The target is shikimate kinase from Chloroflexota.

Target sequence: MEKPVTHVPYHNLILTGYMGLGRTAVGRIIAARLGVECLDLDTEIQLREKISPEEVRKVYGEGRLRGLEDELCREFSLRRSTVIIVGGQTLLETGNRERLLNSGFLLVLTCALNEILRRLHASQGARFHDPKARAAVLYQVRRERQIHQLPDLSTLDTTQLSVEEVAAASIQFWYDRETVNWKLDNIPSEG

Starting minibinder: MAKARLEADVKMPDGSTSRLSAYPLKTTETGKVFFAGKDIKTGKTHIFNAEKNPKLLKRFEKEVK

Predicted starting complex, target first:
């Protein structure tokens, strides 16, 4: 068996979760620091369809969106040494999740709700005080947090961390996982 | 892994408390210390800022050489 690349992990890093703002920025920083690619599923949908995933759902329906997600998860799962950003709802579908997890390591970015609201308030200003807009954000947070019920998760608490600090911790997680995976020699599971 | 580990109760993202076998993962350039902790019962890994468990950080500083 050939050794993995000495300064870049071989398997993918799959980032998901909800931290308000900055998830894509975190992935791009990681990729830039290691000289690897960063692929964002929602961005790829918009590139191919010319409209956002939300508009795909509105115009063409949930089934069309789920089909695009399935197609892209199949494509992304063939990559190696790549940062993959994917939403929690995509990973709730077992097929998508299993394909991506066969390609790499999942890291769930978490954040305290009050910090999410603080980050969104800072970026959106006075419009965030609208009760309707605020309720929509809370609903989205609850939807994205459904993945916390999945087994065998690795989580990173991003509360009060900068995107640079989150990226640094994520890189260390990625190397630690790759090192452990490389050194495991079919050690039997202990009950 | 050869790193020293300490068991501690840590509050999880869902509000529950889990018993983790934790070790320092990284210290950032700003001086923040991240711990990685493996849940003893489930095997799940949780990475968190040491500020969230200052007792654990203090214990670790005393017991690690």
């Amino acid at each position: 068996m050939e050794k993995p690349v000495t300064h870049v992990p071989y398997h993918n890093l799959i980032l998901t979760g909800y931290m308000g703002l900055g998830r894509t920025a975190v992935g791009r920083i990681i990729a830039a620091r290691l000289g690897v690619e960063c692929l964002d599923l929602d961005t790829e949908i918009q590139l191919r369809e010319k409209i956002s995933p939300e508009e795909v759902r509105k115009v063409y329906g949930e089934g069309r969106l789920r089909g695009l997600e399935d197609e892209l998860c199949r494509e992304f799962s063939l990559r190696r040494s790549t940062v993959i950003i994917v939403g929690g709802q995509t990973l709730l579908e077992t097929g998508n999740r299993e394909r991506l997890l066969n390609s790499g390591f999942l890291l769930v970015l978490t954040c305290a709700l009050n910090e999410i609201l603080r980050r969104l308030h800072a970026s959106q200003g006075a419009r965030f005080h609208d009760p309707k807009a605020r309720a929509a954000v809370l609903y989205q947070v609850r939807r994205e947090r459904q993945i916390h019920q999945l087994p065998d998760l690795s989580t990173l608490d991003t509360t009060q961390l900068s995107v640079e600090e989150v990226a640094a911790a994520s890189i260390q997680f990625w190397y630690d996982r790759e090192t452990v995976n490389w050194k495991l020699d079919n050690i039997p599971s202990e009950g | 892994m050869a790193k020293a580990r300490l068991e501690a109760d840590v509050k999880m993202p869902d509000g529950s408390t889990s018993r983790l076998s934790a070790y320092p993962l990284k210290t950032t350039e700003t001086g923040k210390v991240f711990f990685a902790g493996k849940d003893i019962k489930t095997g799940k890994t949780h990475i968190f800022n040491a500020e969230k468990n200052p007792k654990l950080l203090k214990r670790f500083e005393k017991e690690v050489k």

All structures and shifts in binding described here are computed from modelled interfaces, not measured.

What do K26V and K32E do to the starting design, our first reference? It has no reliable placement on the target, so neither loop lysine has assignable contacts.

Prediction: The pair is expected to hurt. The mutant is no easier to place, so contacts cannot explain why.

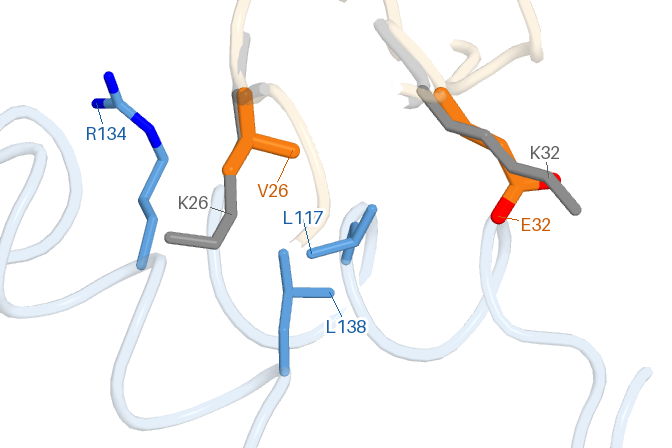
K26V and K32E near target Leu117, Arg134 and Leu138, with the old binder overlaid on the new pose (old side chains gray, new orange, target residues blue). Dashes in these pictures mark polar contacts in a single prediction; the text follows the consensus of the predictions, so the two can differ.

What about Y23L in the second strand and V33P in a loop, where partners are likewise unknown?

Prediction: This mutant is predicted to bind more weakly. Its position remains uncertain, as does the cause.

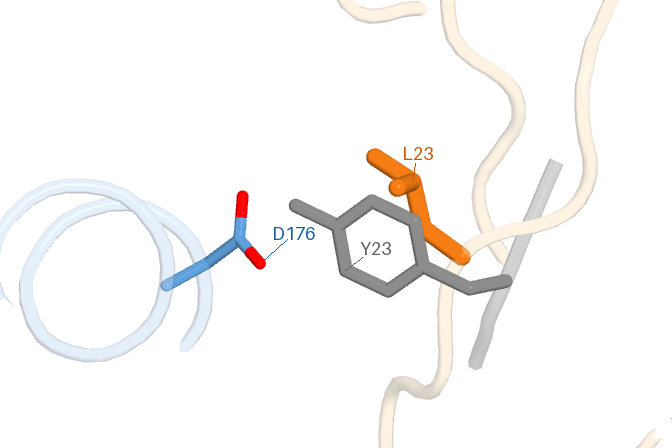
Y23L near target Asp176, with the old binder overlaid on the new pose.

How do P24K and L25R fare, replacing two second-strand residues that have no defined partners?

Prediction: The predicted effect is positive, and this mutant becomes the reference. The binder now settles on the target, with Arg25 against target Gln172, while Lys24 makes no consistent contact. Arginine's long, polar side chain may suit this surface, though the two changes share the credit.

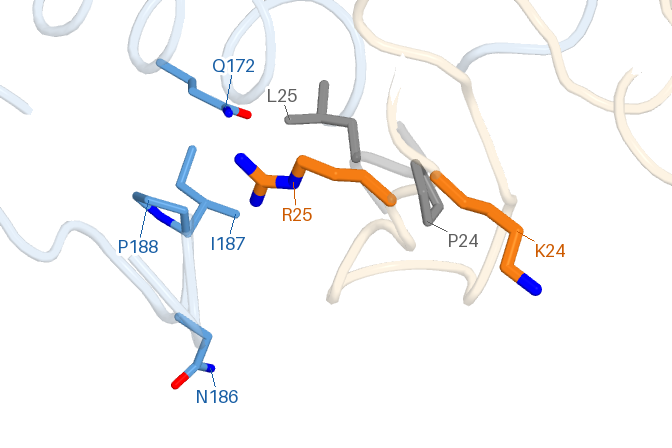
L25R and P24K near target Gln172, Asn186, Ile187 and Pro188, with the old binder overlaid on the new pose.

What follows from adding T27K and K44H? Loop residue Thr27 has no regular partner. Lys44, in the fourth strand, rests on target Asp152 and Leu153, near the target's similarly charged Arg177.

Prediction: The mutant is predicted to bind much more tightly, and both changes join the reference. His44 nestles against target His148, Pro151, Asp152 and Leu153 and hydrogen-bonds to the Leu150 backbone, while Lys27 only grazes target Gln172. The binder shifts, giving up some contacts but bringing Pro13 onto target Cys111 and Asp157, and Thr28 onto target Ala168. A compact, mostly neutral ring plausibly fits better and eases charge repulsion, although K44H is not tested alone.

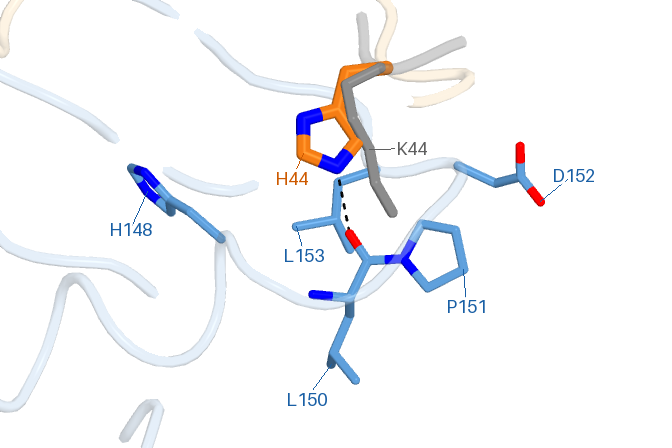
K44H among target His148 and Leu150 to Leu153, with the old binder overlaid on the new pose.

What happens with K26T and H46L? The backbone of Lys26 hydrogen-bonds to target Gln172, and fourth-strand His46 lies against target Thr155 and hydrogen-bonds to it.

Prediction: The pair is computed to be strongly unfavorable. Both bonds disappear, leaving Thr26 brushing target Asp176 and Leu46 brushing target Thr155. The binder shifts, and Pro13 leaves target Thr110 and Cys111. Leucine's side chain cannot hydrogen-bond, which may account for part of the loss.

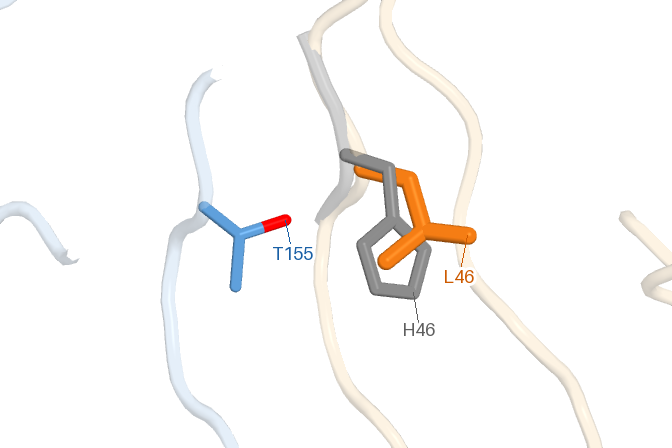
H46L beside target Thr155.

Suppose K26E and K27D reverse two loop charges. Lys26 bonds to target Gln172 through its backbone, and Lys27 skims the same residue. What then?

Prediction: The reversal is expected to hurt. Asp27 meets target Ala168 and bonds to the Ala169 backbone, but Glu26 hardly reaches target Gln172, which now bonds to binder Thr28 instead of Arg25. The new contacts apparently do not repay those displaced.

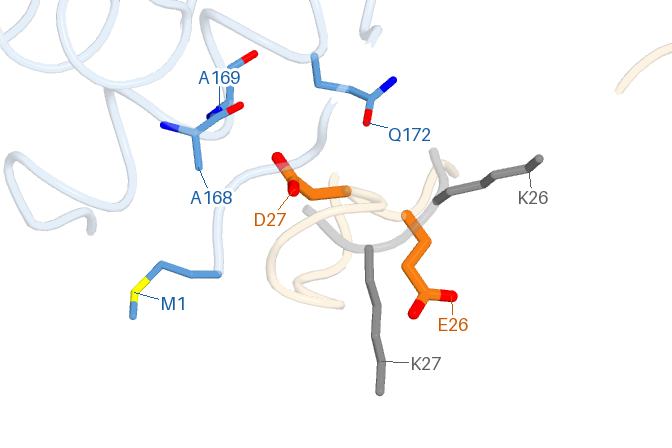
K27D and K26E near target Ala168, Ala169 and Gln172.

What do the larger rings of P13Y and H44W bring? Loop residue Pro13 sits on target Thr110, Cys111 and Asp157, and His44 engages target His148 and Leu150 to Leu153.

Prediction: The predicted effect is strongly negative. Trp44 keeps histidine's contacts, and Tyr13 trades target Asp157 for a hydrogen bond to target His148. Elsewhere, binder Arg25 loses target Gln172 and its salt bridge to target Asp176. Extra bulk may disturb the binder's seating, but the local contacts explain little.

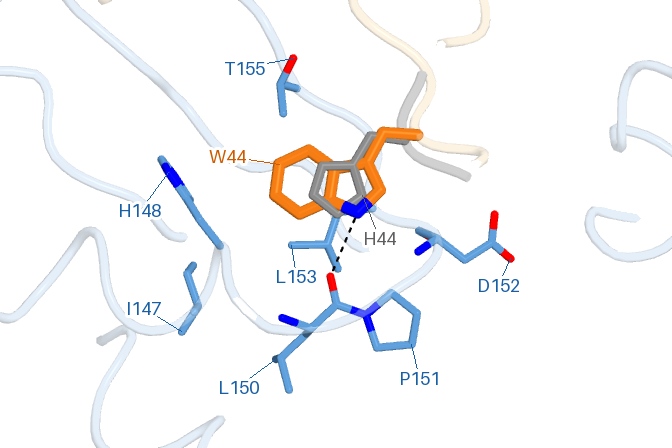
H44W among target His148, Leu150, Pro151, Asp152 and Leu153.

How does the binder take T28P and T45D? Loop residue Thr28 touches target Ala168 and Ala169, while Thr45 pairs backbone to backbone with target Leu153 and Thr155.

Prediction: It is predicted to bind more weakly. Asp45 preserves the pairing, but Pro28 merely grazes target Gln172. Binder Arg25 loses its hydrogen bond to target Gln172, Glu29 its salt bridge to target Arg33, and Thr30 its contact with target Glu165. Proline may reshape the loop, though a cost from Asp45 cannot be excluded.

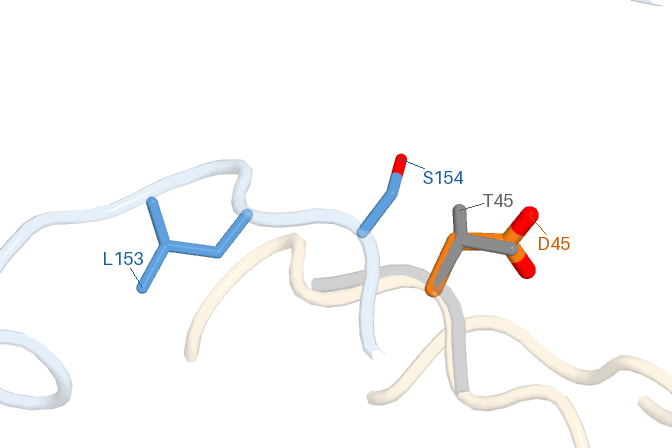
T45D beside target Leu153 and Ser154.

And I47K with K52I? Fourth-strand Ile47 makes backbone hydrogen bonds with target Thr155 and Asp157 and presses against target Leu156 and Phe173. Loop residue Lys52 just reaches target Gln160.

Prediction: These changes are expected to hurt greatly, and the binder can no longer be placed reliably. Putting a charge against hydrophobic side chains at position 47 is a likely cause.

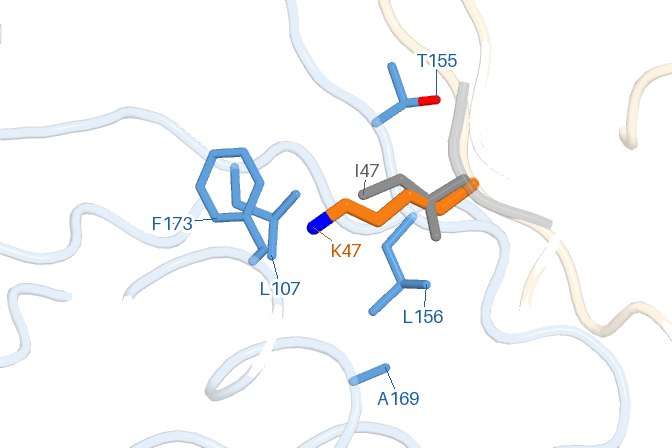
I47K near target Leu107, Leu156 and Phe173, with the mutant overlaid on the reference pose.

What comes of G43D and H44P in the fourth strand? Gly43 lightly touches target Asp152 and Leu153, both of which His44 contacts more fully.

Prediction: The mutant is computed to be highly unfavorable and has no dependable binding position. Proline removes the imidazole ring and may distort the strand, while Asp43 could repel target Asp152.

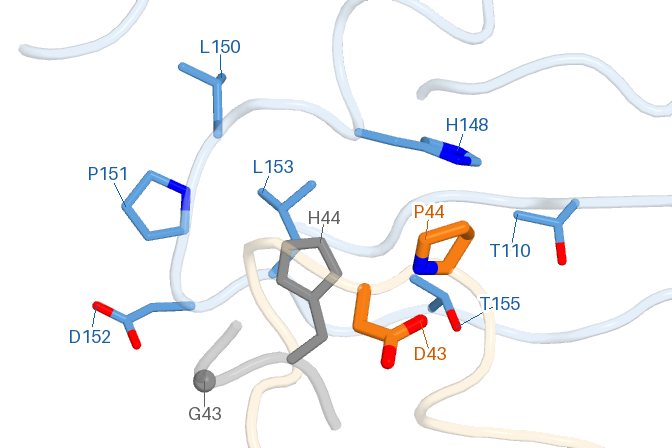
H44P and G43D near target His148, Asp152 and Leu153, with the mutant overlaid on the reference pose.

What if H44P comes with I47R instead? His44 holds the target loop around Pro151, and Ile47 covers target Leu156 and Phe173.

Prediction: Much weaker binding is predicted, again without a settled arrangement. Two anchors on one strand are probably compromised together, one by proline and one by charge.

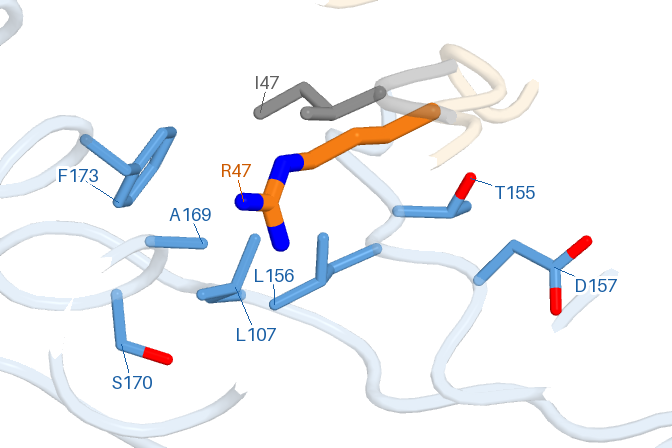
I47R near target Leu107, Leu156 and Phe173, with the mutant overlaid on the reference pose.

How do the loop changes T30I and K52E compare? Thr30 leans on target Glu165, and Lys52 has only glancing contact with target Gln160.

Prediction: The predicted effect is sharply negative, with no trustworthy placement to explain it. Isoleucine may suit its charged neighbor poorly, and Glu52 adds negative charge toward an already acidic surface.

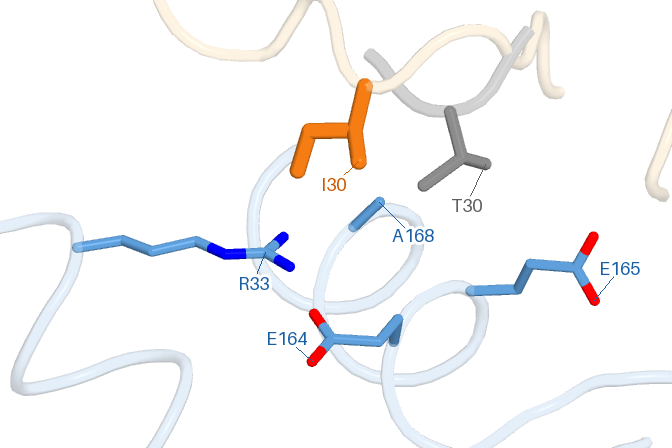
T30I near target Arg33, Glu164, Glu165 and Ala168.

What about E29N and F48Y? Loop residue Glu29 forms a salt bridge with target Arg33, while fourth-strand Phe48 scarcely meets target Asp157.

Prediction: The pair is expected to hurt badly, and the binder's position becomes uncertain. Neutral asparagine cannot form the salt bridge, a plausible cost, but tyrosine's added hydroxyl could also matter.

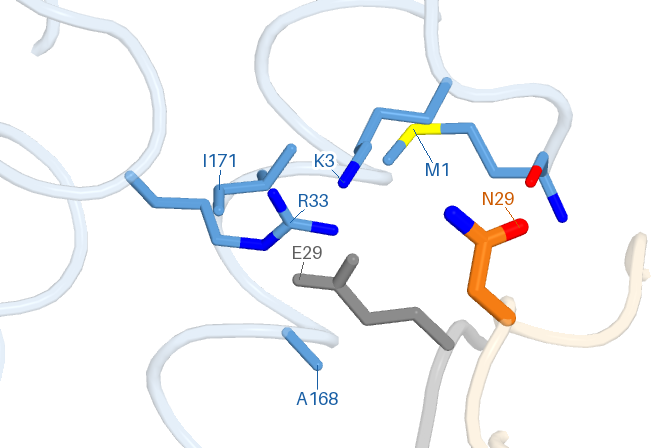
E29N near target Arg33, Ala168 and Ile171, with the mutant overlaid on the reference pose.

Where do K26L and F34Q lead? Lys26 has its backbone bond to target Gln172, and third-strand Phe34 lies across target Leu156, Leu161 and Ala169.

Prediction: This mutant is predicted to bind far more weakly. Leu26 finds no lasting partner, and Gln34 only skims the patch that phenylalanine covered. Binder Arg25 also loses its hydrogen bond to target Gln172. A polar amide is probably a poor substitute for an aromatic ring on this nonpolar surface.

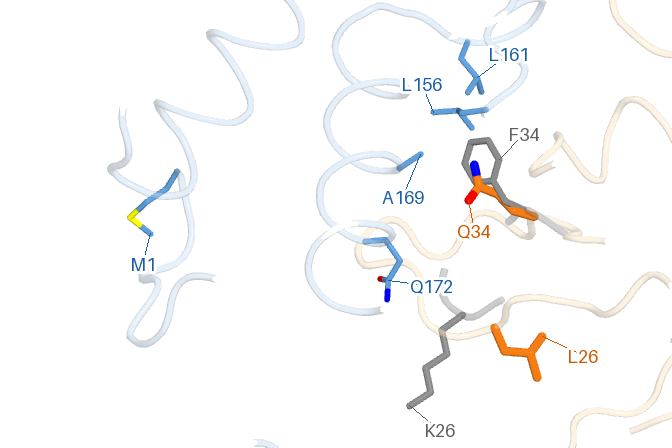
F34Q and K26L near target Leu156, Leu161, Ala169 and Gln172.

What happens when R25L and H44K restore two starting residues? Arg25 hydrogen-bonds to target Gln172 and forms a salt bridge with Asp176, while His44 fits against target His148 and Pro151 to Leu153.

Prediction: The combination is computed to be very unfavorable. Leu25 touches the same partners without the polar bonds. Lys44 bonds to the backbones of target His148 and Leu150 but lacks the ring's packing. Both losses probably contribute, despite new contacts from binder Lys3 and Tyr23 to target Asp176.

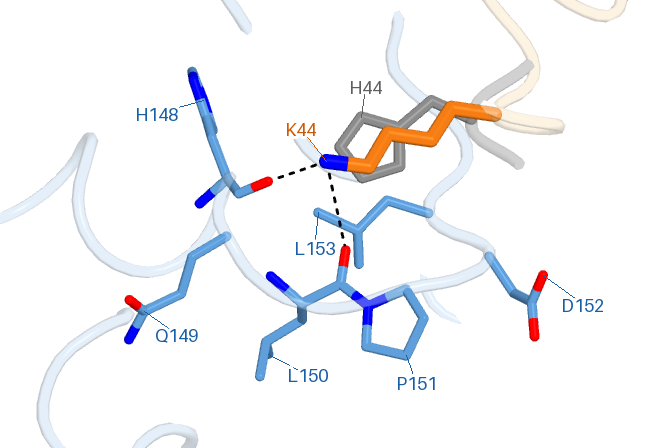
H44K beside target His148 through Leu153.

Which design comes out best? It is the reference carrying P24K, L25R, T27K and K44H, which has a confidently modelled interface and is predicted to bind much more tightly than the start.

Final sequence: MAKARLEADVKMPDGSTSRLSAYKRKKTETGKVFFAGKDIKTGHTHIFNAEKNPKLLKRFEKEVK

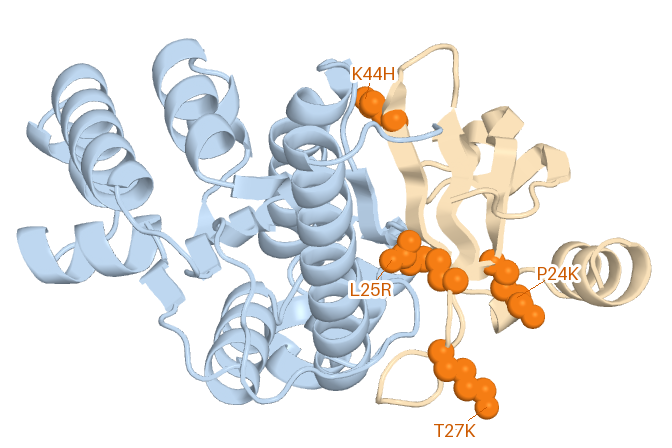
The final complex, with the target pale blue, the binder pale orange and side chains that differ from the start as orange spheres.

So what does this target want from a binder? The predictions favor backbone pairing, through binder Thr42, Thr45 and Ile47, with the target stretch from Asp152 to Asp157. Along that strand they favor histidine at 44 and a hydrogen-bonding side chain at 46. Hydrophobic Ile47 and Phe34 cover the patch around target Leu156, and compact Pro13 rests by target Cys111.

Toward the target's helices, the preference is polar: binder Arg25 for target Gln172 and Asp176, Glu29 for target Arg33, and Thr30 and Lys32 for target Glu165. Because changes came in pairs, these individual preferences are inferences. The predictions argue against charge at 47, polarity at 34, proline at 28 or 44, bulkier rings at 13 and 44 together, and acidic residues at 26 and 27.